# Mutating a nanobody against a DUF3006 family protein

The surface this nanobody covers has two parts. One is a helical stretch that mixes basic and polar side chains with an exposed phenylalanine and leucine. The other is a neighboring patch of strands and loops, where acidic residues surround a few hydrophobic ones. Both belong to a DUF3006 family protein from Halobacteriales, of which the sequence here may be one domain.

Target: MIPDGRYVAVVDRIEDGLAAVIPESDDEALEELLVDPEALPQPARHADAVLDIVVADGELSEATYDAEETERRKETTQSRFDRLSKRPPKDEEDDEES

Starting nanobody: EVQLVESGGGLVQPGGSLRLSCAASGFTLRYYVVAWFRQAPGKEREFVAESFNADDTNYGASVVGRFTMSRDDSKNTVYLQMNSLRAEDTAVYYCAALDKFQADVGPVYWGQGTLVTVSS

Predicted complex (target, then binder):
Amino acid sequence: MIPDGRYVAVVDRIEDGLAAVIPESDDEALEELLVDPEALPQPARHADAVLDIVVADGELSEATYDAEETERRKETTQSRFDRLSKRPPKDEEDDEES
Amino acid sequence: EVQLVESGGGLVQPGGSLRLSCAASGFTLRYYVVAWFRQAPGKEREFVAESFNADDTNYGASVVGRFTMSRDDSKNTVYLQMNSLRAEDTAVYYCAALDKFQADVGPVYWGQGTLVTVSS
């Protein structure tokens, strides 16, 4: 059972009428919470949405959408992969801006 | 430890189809962003597709409309369905994974690659 408190969490998926919300602690994923999607703010009803949540008695009691962090995380992963496609991993002595 | 194994590569005629698989072990697929890359001989590695989740998939311009990436959570595997293949699709195809919870600093894990040859 997840301790009562506030967590940063991520919507992992919405399927079969349930939203899987994964709280984070010390940069680790905790066990997912399955909730009714209507318990989430409407803008956060999609996979990878970042939330600030309150857990009470092992259940999600509040959720607030963090749109800025959601976008930042997506941009971070895309940037990481873009760098991999622009610079071959072998013989990477060429580091050019243009 | 995260391990990725690609399979499904082979020789195919232009206009043909292949389905690549990337089987993961040591991680839960849903916690990772997974991408396909390819590298043809003498060329830089090219982004092919990425899947943040089952509903958020992006494609490189050279493959959009022809390739489809998907996930099977029950098998901890991602797929790349390649249709309408062309000679320029010839390359070694790699899958890569990045932990969503460590996106800033986490390592990118790579598979060994699977060769796709499109030749008449």

All structures and binding effects here are computed, not measured, and may be mistaken. Residues are numbered sequentially along each chain, without an antibody numbering scheme. Each mutant is compared with the parent sequence, meaning the best design so far.

## F101→L

The nanobody's F101, in CDR3, lies against the target's V10, I22, E24 and A29. Replacing it with leucine leaves the ranking about the same, and the parent sequence stays. Leucine keeps only the contact with E24, which suggests that the ring's hydrophobic contacts contribute little.

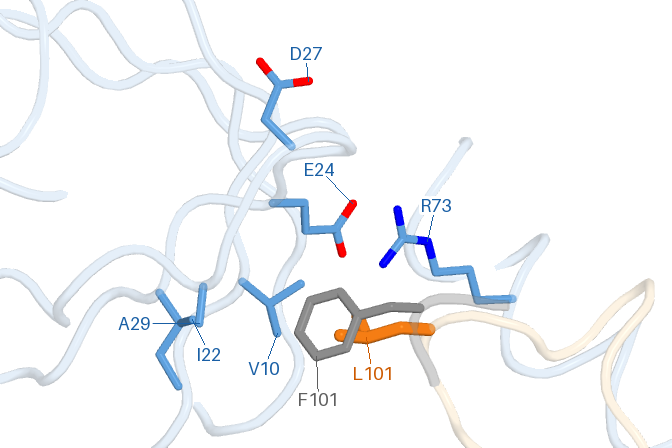
F101→L, with the old side chain in gray, the new one in orange, and target residues including V10, I22, E24 and A29 in blue. Each close-up shows one of several predicted models, with close polar atoms joined by dashes; some don't hold up in repeat predictions, and the text doesn't count them.

## A103→D

Also in CDR3, A103 forms a backbone hydrogen bond with the target's R80. Aspartate here is expected to hurt and is not kept. The mutant cannot be placed reliably on the target. A backbone bond needs no particular side chain, so the trouble may be fitting a larger, polar group against the helix.

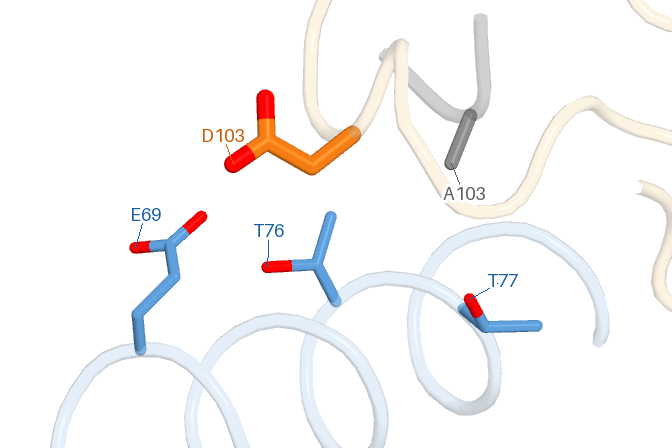
A103→D near the target's E69, T76 and T77.

## V33→W

V33 in CDR1 rests on T77 and F81 of the target helix. The tryptophan mutant ranks lower, so valine stays. Its binding mode is uncertain, but a plausible reading is that the bulky indole has no room so close to the helix.

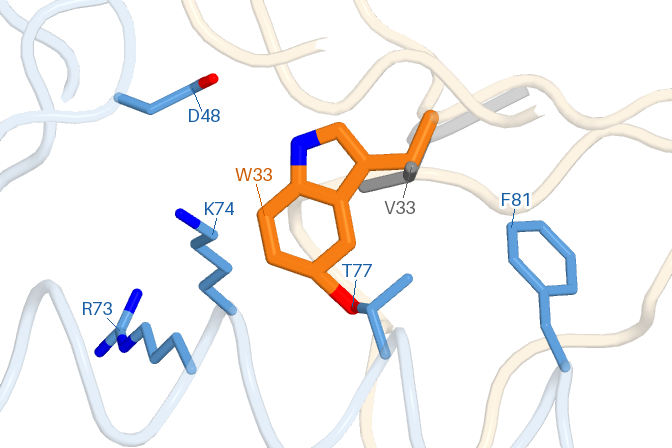
V33→W among the target's D48, R73, K74, T77 and F81.

## F52→I and A103→S

F52 in CDR2 lies along the target's K74, T77 and Q78, while A103 makes its backbone bond to R80. Changing them to isoleucine and serine is computed to be unfavorable, and both mutations are dropped. No dependable complex emerges. Losing the flat ring or adding a hydroxyl could each be responsible.

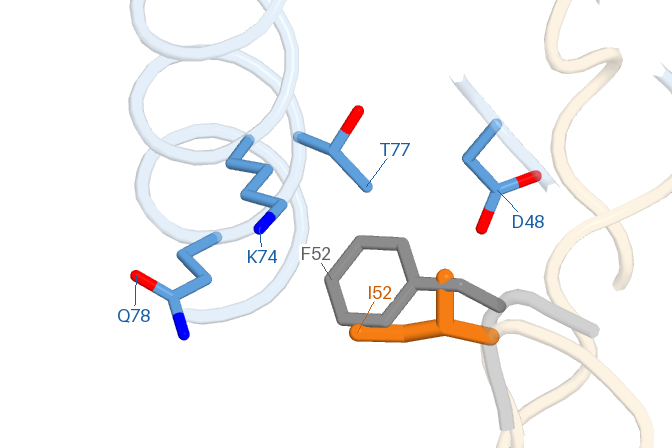
F52→I beside the target's D48, K74, T77 and Q78.

## V33→A

This mutation trims the valine that touches the target's T77 and F81 to alanine. It is expected to enhance affinity, and the mutant becomes the parent sequence. A33 still meets F81, and the nanobody's F52 and K100 now pack against the target's D48. Together with the tryptophan result, this suggests a tight spot where less bulk lets neighboring loops settle closer.

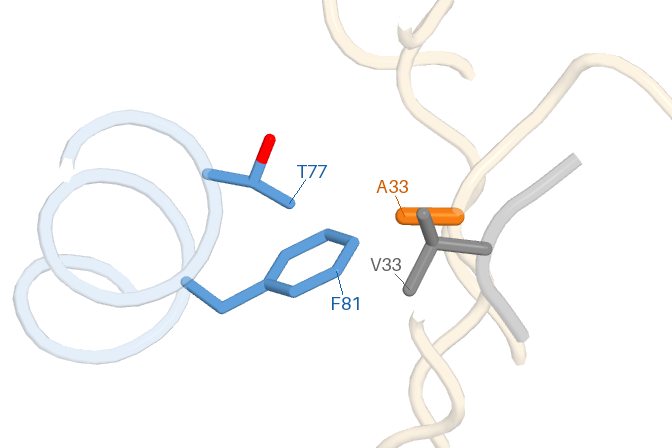
V33→A facing the target's T77 and F81.

## F52→Y and F101→E

In the parent sequence, F52 contacts the target's D48, R73, K74 and T77, and F101 contacts V10, E24 and A29. With tyrosine at 52 and glutamate at 101, the mutant ranks higher, and both mutations are carried forward.

Y52 keeps the same partners, and its hydroxyl may suit their polar character. E101 sits against the target's E24, a pairing of like charges that would normally be a cost. The contacts do not explain the gain, and neither mutation can be credited alone.

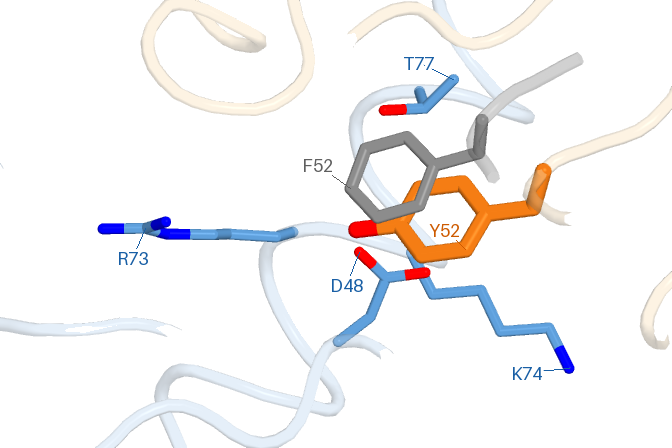
F52→Y beside the target's D48, R73, K74 and T77.

## Y31→I

Y31 in CDR1 leans on the target's I22. Isoleucine in its place is expected to reduce affinity sharply and is discarded. The model finds no convincing way to dock this mutant. Hydrophobicity alone seems insufficient here, perhaps because the position needs a longer side chain with a polar end.

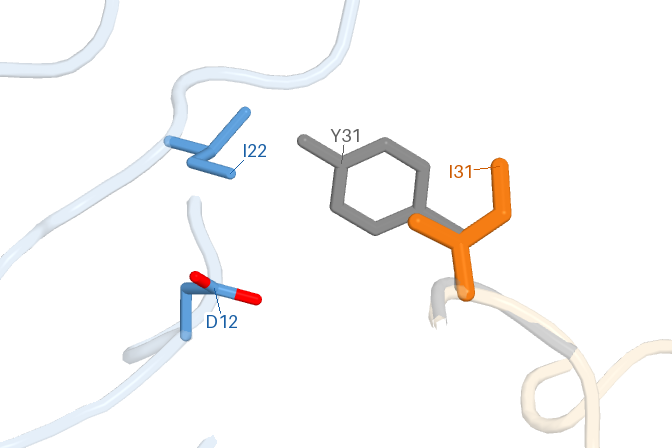
Y31→I, laid onto the earlier design's pose, with the target's D12 and I22.

## N58→R and Y109→W

Both positions are peripheral: N58 in CDR2 grazes the target's Q78, and Y109 in CDR3 only brushes E92. The arginine and tryptophan double mutant ranks far lower, leaving the parent sequence unchanged. Its placement is unreliable, and such faint original contacts explain neither the loss nor which mutation causes it.

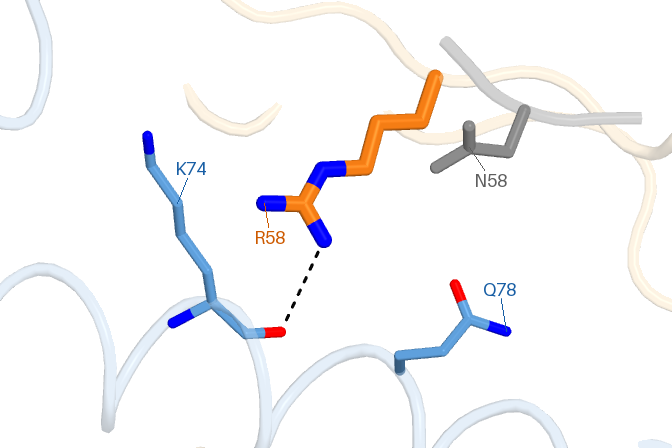
N58→R near the target's K74 and Q78.

## V34→M

V34 in CDR1 makes only marginal contact with the target's F81. Methionine is computed to be strongly unfavorable and is not adopted. No trustworthy complex results. This position usually points into a nanobody's core, so a different shape might disturb the support for CDR1.

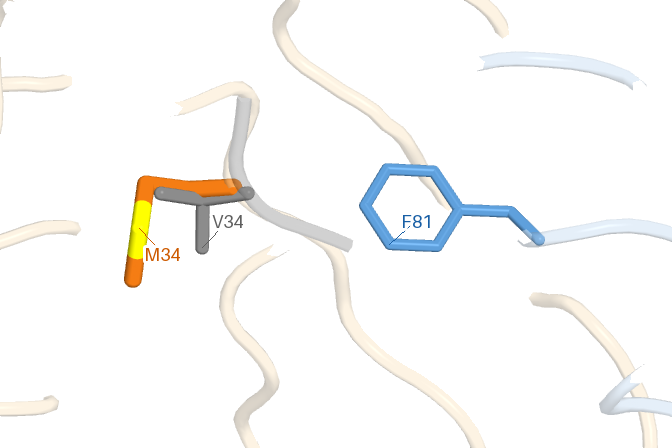
V34→M, laid onto the earlier design's pose, with the target's F81.

## R30→S and V108→L

R30 in CDR1 packs against the target's D12 and forms a salt bridge with it, despite lying near the positive R13. V108 in CDR3 rests on the target's L84. Serine at 30 with leucine at 108 is expected to hurt badly, so neither is kept. The binding mode becomes uncertain. Serine cannot make the salt bridge, which is a reasonable suspect, but leucine may share the blame.

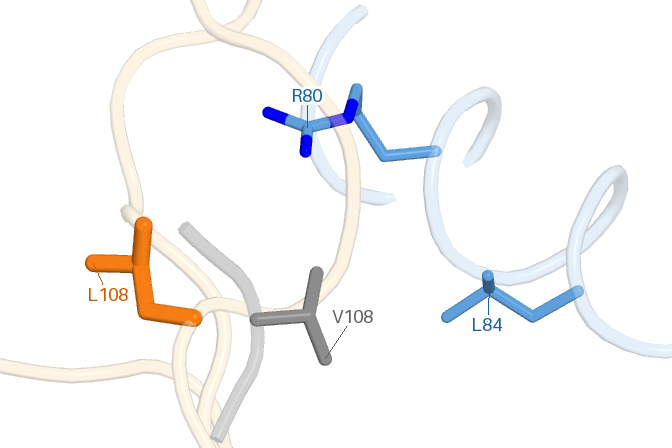
V108→L, laid onto the earlier design's pose, with the target's R80 and L84.

## A33→S and D104→E

A33 touches the target's F81, and D104 in CDR3 forms a salt bridge with R72. The mutations add a hydroxyl to the first and a methylene to the second. This mutant ranks far below the parent sequence and is set aside, with no reliable docking. A polar group may sit poorly against F81, or the longer acid may misalign the salt bridge. The pair cannot distinguish these possibilities.

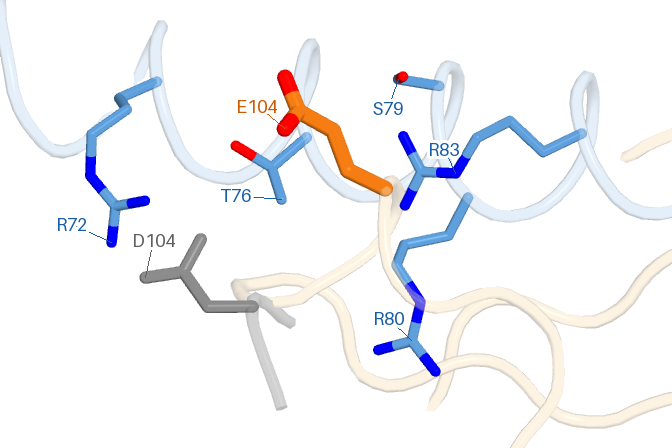
D104→E, laid onto the earlier design's pose, with target residues including R72, T76 and R80.

## Y31→R

Here the tyrosine against the target's I22 becomes arginine. The mutation is expected to help and joins the parent sequence. R31 still packs on I22, so the contacts alone do not account for the gain. Like tyrosine and unlike isoleucine, arginine is long with a polar tip, and its positive charge plausibly suits the acidic surroundings, including the target's D12.

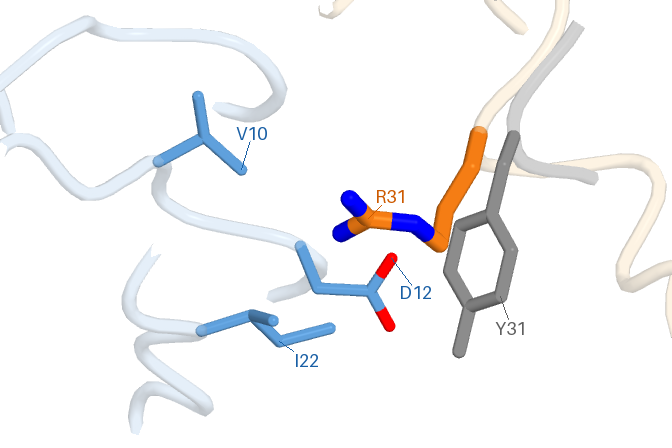
Y31→R beside the target's V10, D12 and I22.

## K100→H

K100 in CDR3 packs against the target's D48 and makes a salt bridge with it. Histidine is expected to reduce affinity, so lysine stays. H100 only skims D48 and R73, and the nanobody's E101 comes near another target acid, D26. Shorter and mostly uncharged, histidine probably cannot replace the lost ion pair.

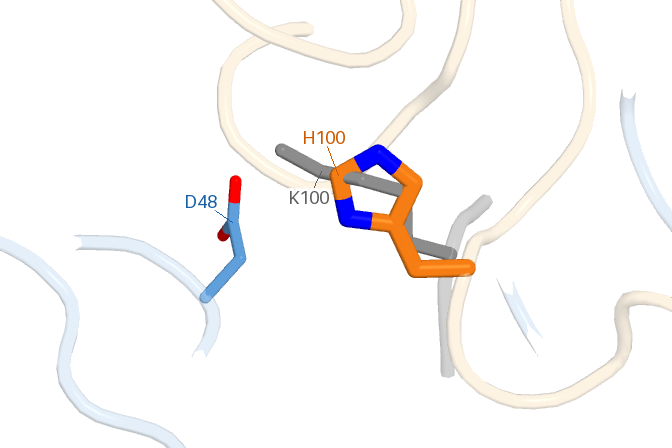
K100→H opposite the target's D48.

## D104→W

Besides its salt bridge to the target's R72, D104 makes a backbone hydrogen bond to R80. The tryptophan mutant ranks lower and is not kept. W104 packs on R72 and T76, but both polar interactions are gone. The added packing apparently does not make up for them.

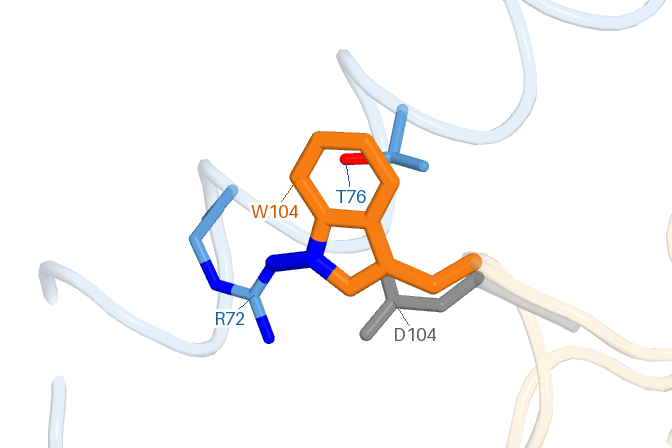
D104→W with the target's R72 and T76, the old binder laid onto the new pose.

## A33→K and V34→I

A33 sits on the target's F81, which V34 just grazes. Lysine and isoleucine at these positions are computed to be unfavorable, and the parent sequence stands. K33 contacts T77 and F81 and hydrogen bonds to Q78, while I34 stays marginal. Meanwhile the nanobody's E50 loses its packing against F81. Crowding at 33 would fit the earlier results, although isoleucine may also contribute.

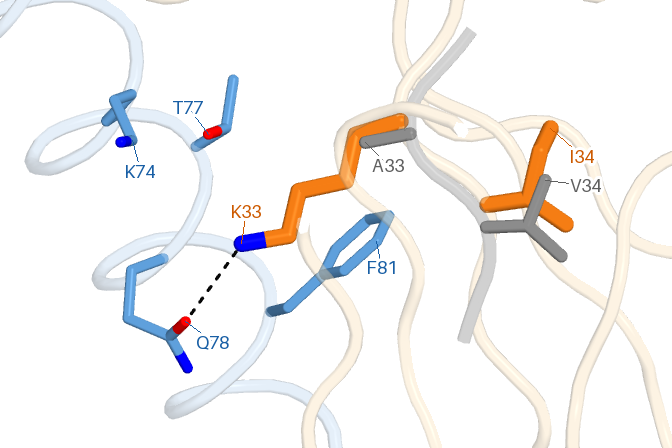
A33→K and V34→I near the target's K74, T77, Q78 and F81.

## N58→K and V108→P

N58 lightly touches the target's Q78, and V108 packs on L84. Lysine at 58 with proline at 108 is expected to enhance affinity, and this mutant becomes the parent sequence. K58 now packs against Q78, while P108 only brushes R80 and L84. Lysine's reach may help, or proline may steady CDR3, but their effects are not separated. The earlier loss with arginine at 58 came alongside Y109→W, so it does not rule out a positive charge here.

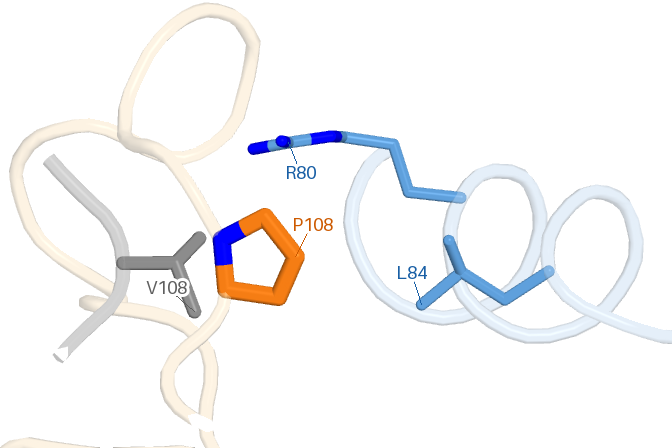
V108→P beside the target's R80 and L84.

## L98→V and P108→I

L98 in CDR3 lies across the target's T77, R80 and F81, while P108 sits lightly by R80 and L84. Substituting valine and isoleucine is expected to hurt, and neither is retained. I108 packs on R80 and L84, but the shorter V98 keeps only F81. Lost reach at 98, lost rigidity at 108, or both may outweigh the new packing.

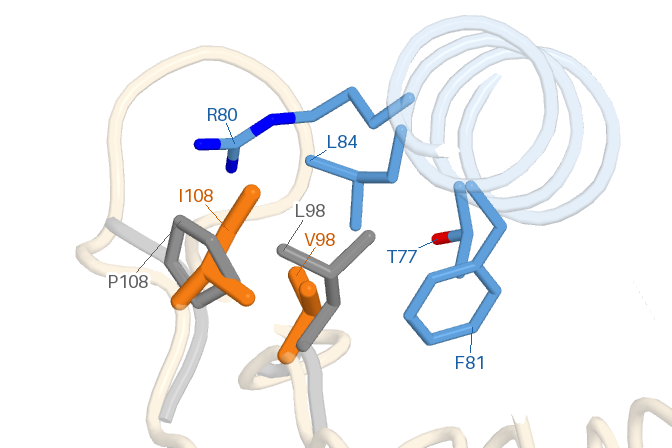
L98→V and P108→I along the target's T77, R80, F81 and L84.

## The best design

The best design carries Y31→R, V33→A, F52→Y, N58→K, F101→E and V108→P. It ranks far higher than the starting nanobody, and its interface is predicted with confidence. In this model, R31 packs on the target's V10 and D12 and forms salt bridges with D12 and D48.

Final nanobody: EVQLVESGGGLVQPGGSLRLSCAASGFTLRRYAVAWFRQAPGKEREFVAESYNADDTKYGASVVGRFTMSRDDSKNTVYLQMNSLRAEDTAVYYCAALDKEQADVGPPYWGQGTLVTVSS

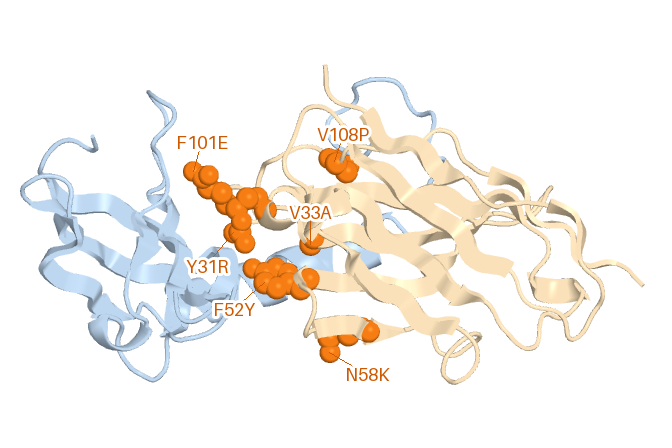
The final complex, with the target in pale blue, the nanobody in pale orange and the side chains that differ from the start as orange spheres.

## What this target wants from a binder

The predictions favor compact nonpolar packing around the target's F81 and L84. The nanobody supplies it through alanine at 33 and leucine at 98, together with A35, F37 and W110, which are not varied here. An aromatic ring at 52 lies along the helix. Tyrosine there, lysine at 58 and proline at 108 belong to the favored design, though each arrives with a second mutation.

Around that core, the predictions favor matched charges: R30, R31 and K100 facing the target's acidic D12 and D48, and D104 facing its R72. They also favor keeping alanine at 103, where the CDR3 backbone bonds to R80. Position 101 appears tolerant.

The changes they disfavor are bulk at 33, methionine at 34, isoleucine at 31, aspartate at 103, and giving up the salt bridges at 100 or 104. Extra contacts alone do not make a mutant rank higher, since several gain packing and still fall below the parent sequence.